# Design review: a minibinder against a glutaredoxin domain

The target was a glutaredoxin domain-containing protein from Gammaproteobacteria.

Target sequence: MADKQYPVTLFSLSWCSFCRAAKQLLTQLEIPFRVFELDQGDFLEPQRQREVRSRLQVLTRSGTLPQLFIGGDSVGGYTDSQAAARDGRLTALLEKHHITTGKP

Starting binder sequence: SLKALIKRAIKIAEKAEDEGNDRAAEILEQLVELLIDILERAGESDEEEEREAKKLLKMVKEDFKRLGFEEAIKLVEELLNA

A model of the two together, with the target as the first chain:
């Protein structure tokens, strides 16, 4: 609650169905998150996009999008994120990083 | 069967990689992971989970339509009918 910083980060491609599904999952769970759209804005610069994708590949071993992070802990892509929501790992990571979900 | 469709998805993913179709390969990799998860949970999913899966598959179909990847479109159509 009082320690809410960069709690949840989604690396995304705005056109990708799995990325849109990941956003819907987080929204339905009322998890606040920030999005980096690698196909828009500053990421349209090819060298920068390549640098970010390279870093993601190191951090996640996959490099595919979407990639979800909670406080810097890698959750994975859409399927991994949904599984984590079902089995309690997502809640545990949110609690570990003191992330408040949902409503007032 | 779902196992047969997963094997087909894997073969289509290999074809996309061989042809250098990186966008299709990326989506197919994620689709295969989704289908394996569905297979492992067979009989445990509820109606809401099944509805969400169909919604996602429809979105995936649209991705493959935009990419013009006919084999993948047909695969997803069969998944939606299963």
């Amino acid at each position: 609650m009082a320690d809410k910083q960069y709690p949840v980060t989604l690396f995304s491609l705005s056109w990708c169905s799995f990325c849109r599904a990941a956003k819907q999952l987080l929204t339905q769970l009322e998890i606040p998150f920030r999005v980096f759209e690698l196909d828009q804005g500053d990421f349209l610069e090819p060298q920068r996009q390549r640098e970010v994708r390279s870093r993601l590949q190191v951090l996640t071993r996959s490099g595919t999008l979407p990639q979800l992070f909670i406080g810097g802990d890698s959750v994975g892509g859409y399927t991994d994120s949904q599984a984590a929501a079902r089995d309690g790992r997502l809640t545990a990571l949110l609690e570990k990083h003191h992330i408040t979900t949902g409503k007032p | 069967s779902l196992k047969a469709l997963i094997k087909r998805a894997i073969k289509i993913a290999e074809k996309a990689e061989d042809e250098g179709n990186d966008r299709a390969a990326e989506i197919l990799e994620q689709l295969v992971e989704l289908l394996i998860d569905i297979l492992e949970r067979a009989g445990e999913s509820d109606e809401e989970e099944e509805r969400e899966a169909k919604k996602l598959l429809k979105m995936v179909k649209e991705d493959f339509k935009r990419l013009g990847f006919e084999e993948a479109i047909k695969l997803v159509e069969e998944l939606l009918n299963a």

All structures and changes in binding described here were computed, and none was confirmed by measurement.

## The binder's second and third helices

Upon L34→F, E49→R and D63→L in the starting binder, the complex was predicted to form far less readily, and no reliable pose emerged. L34 had rested against target F18, and E49 had grazed target R86. D63 had hydrogen-bonded to target S17 and formed a salt bridge with target R20. A leucine side chain can do neither, a plausible cost, though the replacements were not tested separately.

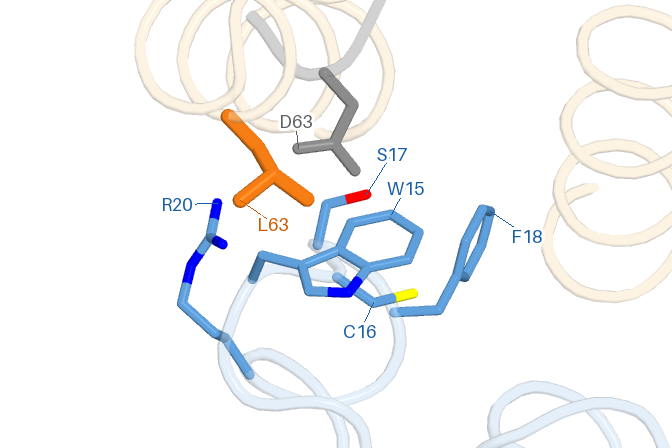
D63→L laid onto the earlier pose near target S17, F18 and R20, with the old side chain gray, the new one orange and target residues blue. Throughout, dashed lines are the polar contacts of just the one model drawn; the text follows the consensus of the predictions, so the two can differ.

The L31→V, L34→S, R41→Y, R66→Y mutant lost much of its predicted affinity and could not be placed with confidence. Both leucines had contacted target F18, while the arginines had faced like charges, target R86 and R20. Shrinking the leucines may have cost more than any relief of repulsion returned.

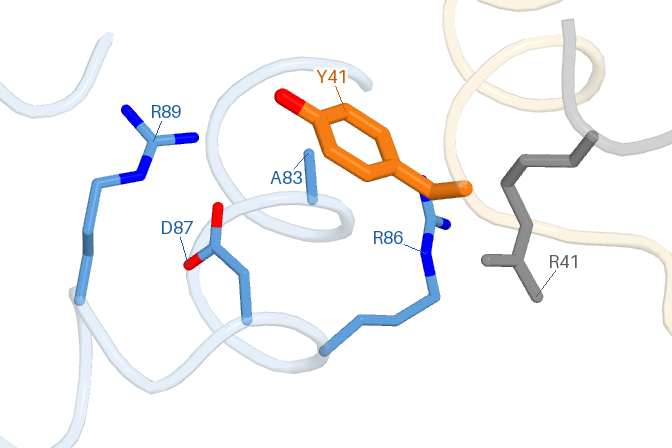
R41→Y laid onto the earlier pose near target A83, R86, D87 and R89.

In predicted binding, the Q30→N mutant was greatly improved, and it became the reference, the best design so far. Like glutamine, this helix 2 asparagine lay against target F18 and hydrogen-bonded to the backbone of target L65. Binder E26 gained contact with target W15, E49 formed a salt bridge with target R86, and E33 no longer sat close to target D80. The shorter amide probably let the helix seat better while keeping its hydrogen bond.

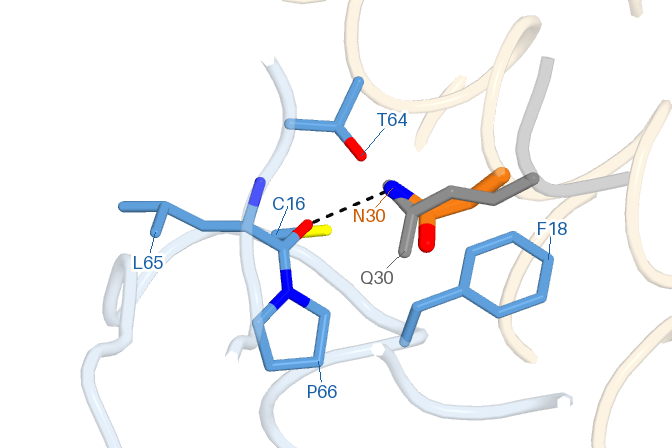
Q30→N among target C16, F18, T64, L65 and P66.

## The target's loops and the surface around F18

With N21→H, E29→K and A82→Q, modelled binding fell far short of the reference. Binder loop positions 21 and 82 had no lasting target contact before or after, while K29 only brushed target T64, where glutamate had rested. The pose shifted, and binder E26 lost target L13, T64 and its hydrogen bond to the L65 backbone. That displacement may explain the loss.

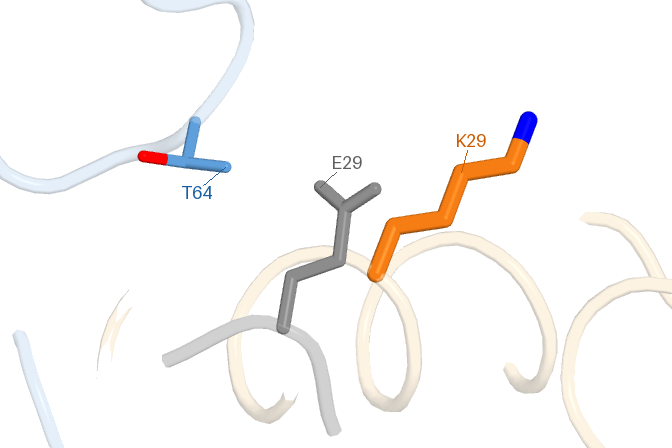
E29→K beside target T64.

Together, E26→R, I27→T and D63→S pushed predicted binding sharply downward, leaving no dependable pose. E26 had formed a salt bridge with target R53, which arginine would be expected to repel. Threonine offered less nonpolar surface to target W15 and F18, and serine lacked the charge to pair with target R20.

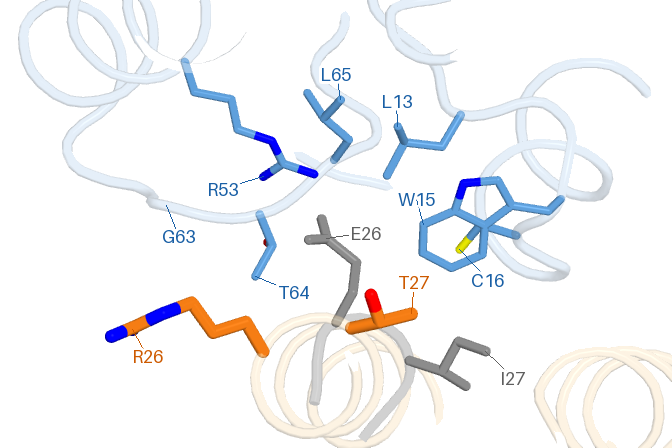
E26→R and I27→T laid onto the earlier pose near target W15, R53, T64 and L65.

Upon L34→H alone, the modelled complex formed much less readily. Leucine had touched target F18 and made a backbone hydrogen bond to target T79. Histidine contacted F18, Y78 and T79 and bonded to the Y78 backbone, but the pose moved. Binder E26 again lost target L13, T64 and L65, and D37 approached the like-charged target D80. The local gains apparently came at the expense of the wider fit.

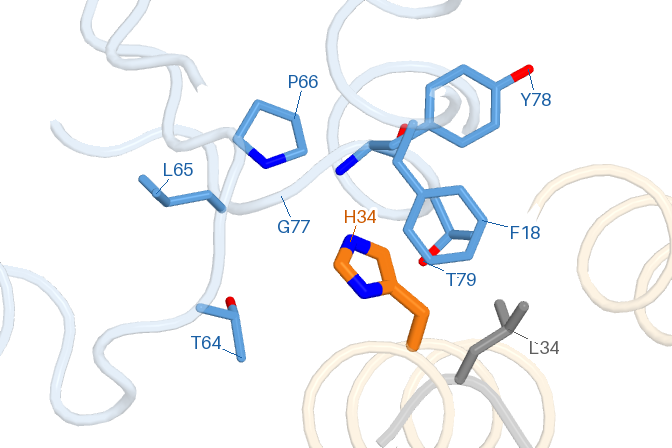
L34→H near target F18, Y78 and T79, with the old binder laid onto the new pose.

The I27→Y, N30→W, D63→I mutant showed a large drop in computed affinity, with no credible placement on the target. Big rings may have crowded the space by target W15 and F18, and isoleucine could not reproduce the polar bonds of D63 to target S17 and R20.

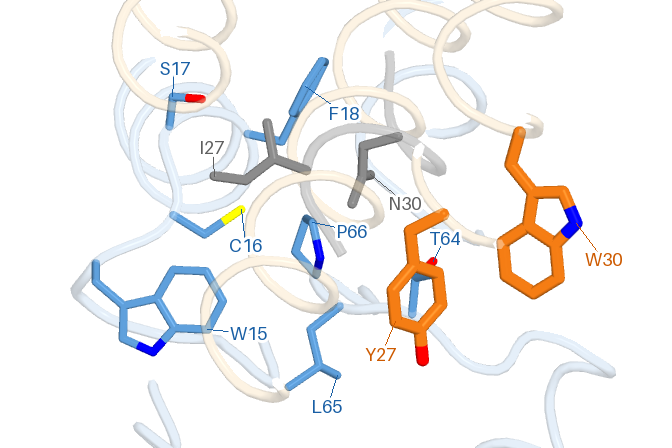
N30→W and I27→Y laid onto the earlier pose near target W15, F18 and L65.

## The flanks at target R86 and S17

As for predicted binding, the R41→A mutant was impaired. Arginine, on helix 2, had leaned against target R86 despite their shared charge, whereas alanine made no lasting contact. Binder D37 also lost its salt bridge to R86, and L56 and M59 lost target A21 and S17, respectively. The long side chain may have helped hold R86 in place, outweighing the repulsion.

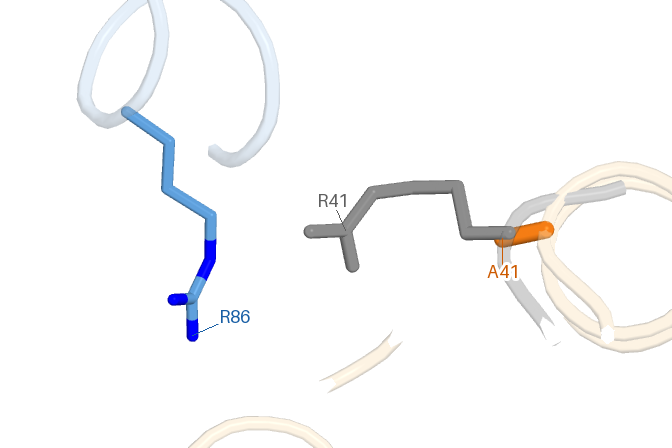
R41→A beside target R86.

The L31→G, M59→L, R66→M mutant was predicted to underperform the reference by a wide margin, and its pose was unresolved. L31 had touched target F18, M59 had touched target S17, and R66 had sat near target R20. Glycine removes a nonpolar contact and tends to destabilize helices, making it a suspect, though an unproven one.

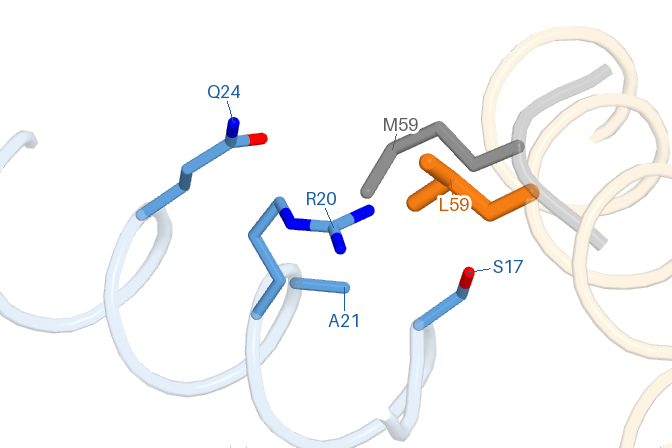
M59→L near target S17, R20, A21 and Q24.

Combining N30→L, L34→S and M59→D drove computed binding steeply down, without a trustworthy pose. Leucine could not supply the side-chain hydrogen bond to target L65, serine offered little to target F18, and aspartate put a charge where methionine had met target S17. Any of these could have contributed.

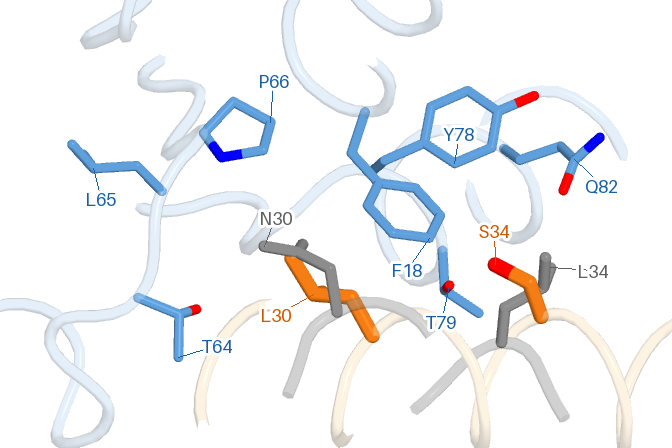
N30→L and L34→S near target F18, L65, Y78 and T79.

## The patch around target W15 and R53

Upon R23→F, E26→A, I27→T and E29→I, the complex was expected to form far less readily. F23 kept target W15 and added L13, and I29 kept target T64. However, A26 retained only T64, giving up the R53 salt bridge and L65 hydrogen bond, while T27 left W15 and scarcely reached F18. Binder L31 lost F18 too, and D63 lost its salt bridge to target R20. The added nonpolar contact apparently could not compensate.

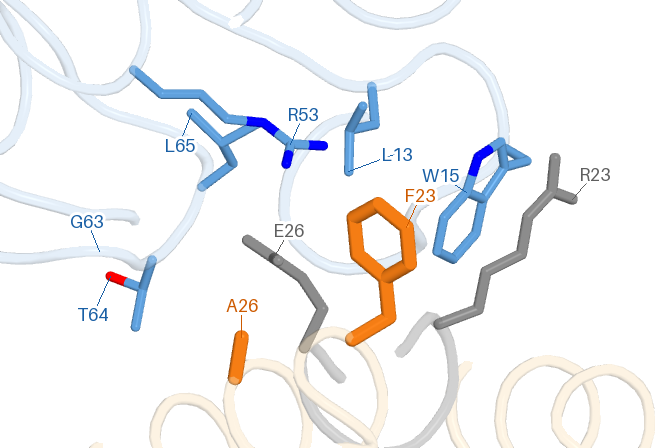
E26→A and R23→F near target L13, W15, R53 and T64.

The E26→K mutant lost a great deal of predicted affinity. Lysine still touched target W15, but it set a positive charge against target R53 and lost L13, T64 and the L65 backbone bond. This single replacement supported the inference that the site suits an acidic hydrogen-bond acceptor.

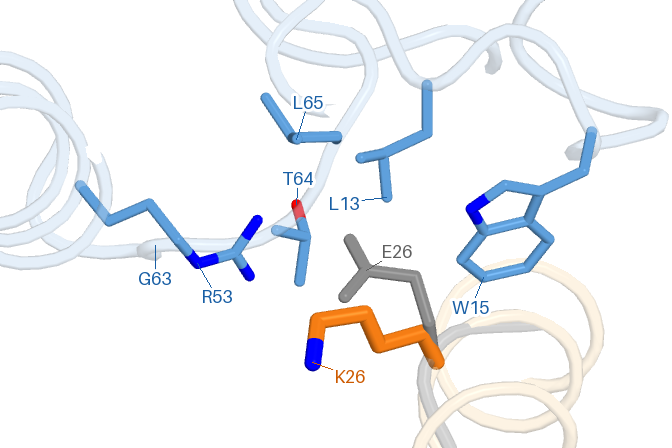
E26→K near target W15, R53, T64 and L65.

In modelled binding, the A4→P, R23→K, I27→L mutant was improved, and all three replacements passed into the new reference. Position 4, on helix 1, stayed clear of the target. K23 kept target W15, and L27 kept both W15 and F18, while binder E49 lost its salt bridge to target R86. These contacts did not explain the gain.

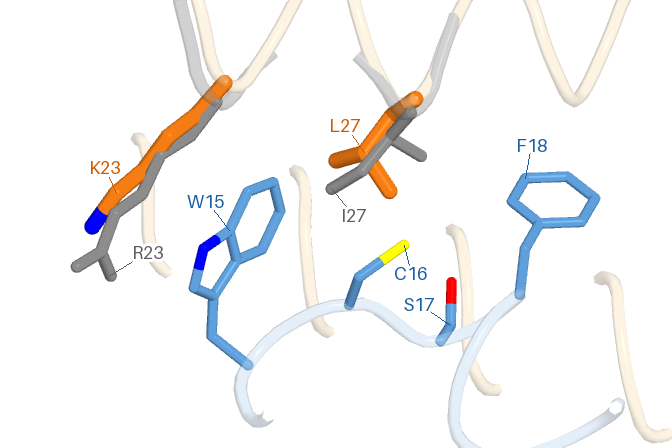
I27→L and R23→K beside target W15 and F18.

With L27→F, predicted binding lagged far behind the reference. The ring kept target W15 and F18 and added C16, but binder E26 lost target L13 and W15, and L31 lost F18. Phenylalanine was probably too bulky to let its neighbors settle.

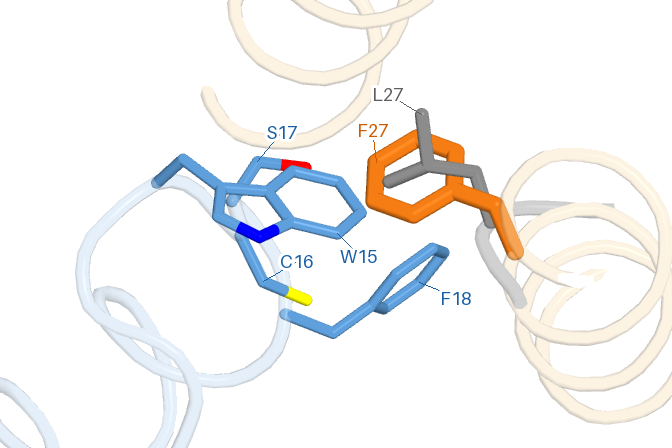
L27→F among target W15, C16, S17 and F18.

## Target F18, L65 and the helix bearing Y78

Jointly, N30→G, L31→F, K55→A and L56→Q sent computed binding far lower, and the binder had no convincing pose. Glycine removed the amide that had bonded to target L65, and phenylalanine added bulk beside target F18. On helix 3, K55 had only skimmed target Q24, but L56 had nestled against target F18 and Y78, where a polar glutamine likely fitted less well.

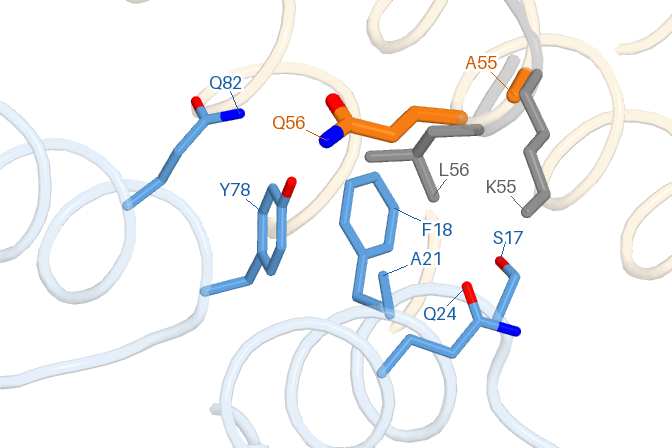
L56→Q and K55→A laid onto the earlier pose near target F18, Q24 and Y78.

Upon N30→F, the predicted complex formed much less readily. The ring touched target L13, C16, F18, T64 and L65 but made no hydrogen bond to the L65 backbone. Binder E26 lost its own bond to that backbone, along with target L13 and T64. Broader nonpolar contact seemed a poor substitute for these polar interactions.

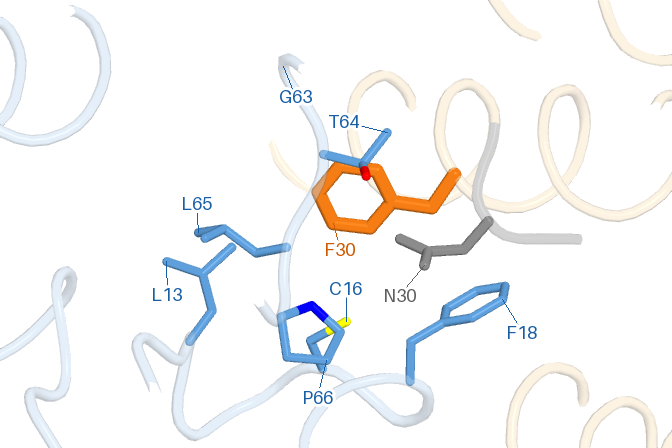
N30→F among target L13, C16, F18, T64 and L65.

The N30→Q, L31→F, R41→A, L56→M mutant suffered a large loss of modelled affinity. Glutamine kept the bond to target L65, and M56 added target S17 and A21. Yet F31 hardly met target F18, A41 left target R86, and binder D37 lost its salt bridge there. The result agreed with the earlier single comparisons favoring N30 and R41.

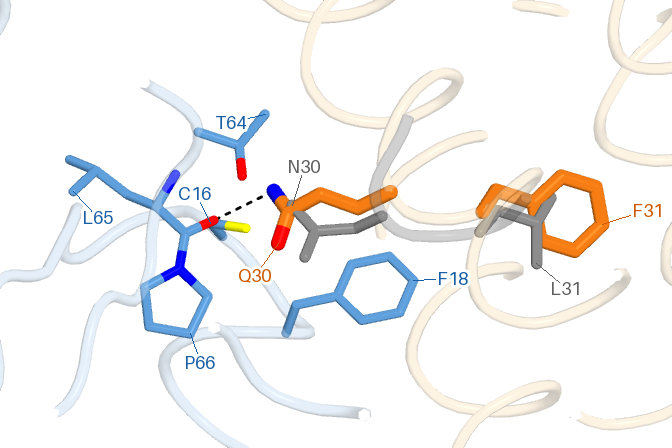
N30→Q and L31→F near target F18, T64 and L65.

Predicted binding of the N30→E, E33→A, E49→R, L56→V mutant was severely impaired. E30 hydrogen-bonded to target T64 instead of the L65 backbone, and R49 pressed against the like-charged target R86. A33 remained marginal to target T79, and V56 kept target F18 and Y78, but binder L27 lost F18 and R41 lost its hold on R86. The redirected bond and added repulsion were both plausible causes.

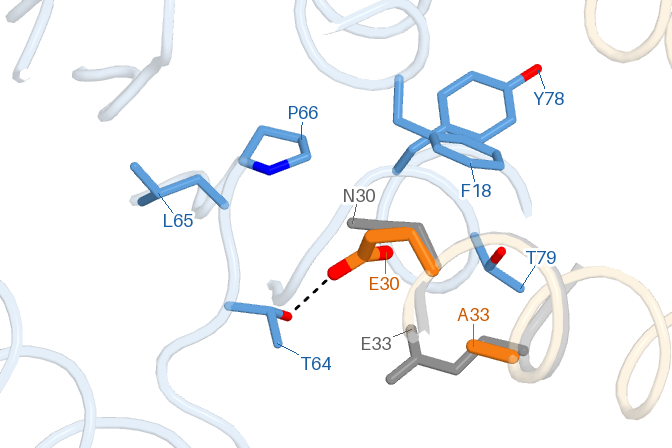
N30→E and E33→A near target F18, T64, L65 and T79.

The D22→E, E33→K, L34→H, A72→G mutant was predicted to outperform the reference, and all four replacements were kept. Positions 22 and 72 made no lasting target contact. Where glutamate had grazed target T79, K33 rested against it and formed a salt bridge with target D80. H34 traded target F18 for Y78 and hydrogen-bonded to T79, while binder E26 kept its contacts. Histidine had fared badly alone in an earlier reference, so its effect seemed to depend on context. The new salt bridge may have steadied the pose, but no mutant isolated it.

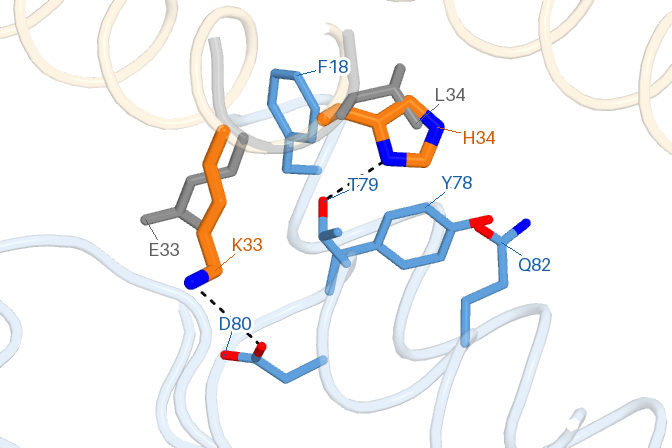
L34→H and E33→K near target Y78, T79 and D80.

## The complete interface

That mutant was the best design overall, with a confidently modelled interface and far better predicted binding than the start.

Final binder sequence: SLKPLIKRAIKIAEKAEDEGNEKAAELLENLVKHLIDILERAGESDEEEEREAKKLLKMVKEDFKRLGFEEGIKLVEELLNA

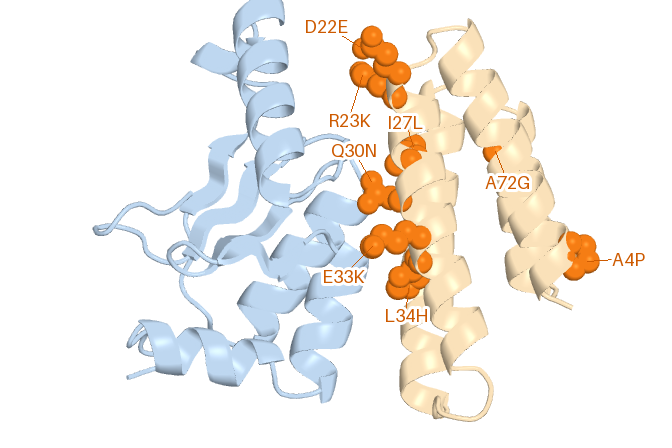
The final complex, with the target pale blue, the binder pale orange and side chains that differ from the start shown as orange spheres.

The predictions favored a binder that surrounded target F18 with moderate-sized aliphatic side chains: L27, L31, L56 and V60, with L27 and K23 also covering target W15. Beside that patch, they favored glutamate at binder position 26, pairing with target R53, and a short amide at position 30, both hydrogen-bonded to the target L65 backbone.

At the edges, the preferred design paired binder K33 with target D80, D37 with target R86, and D63 with target S17 and R20, although none of these was tested alone. R41 was better than alanine despite its charge, and H34 was favored only in combination with other replacements.

The predictions argued against a positive charge at binder position 26, aromatic bulk at 27 or 30, and replacements that gained local contacts while pulling E26 away from the target.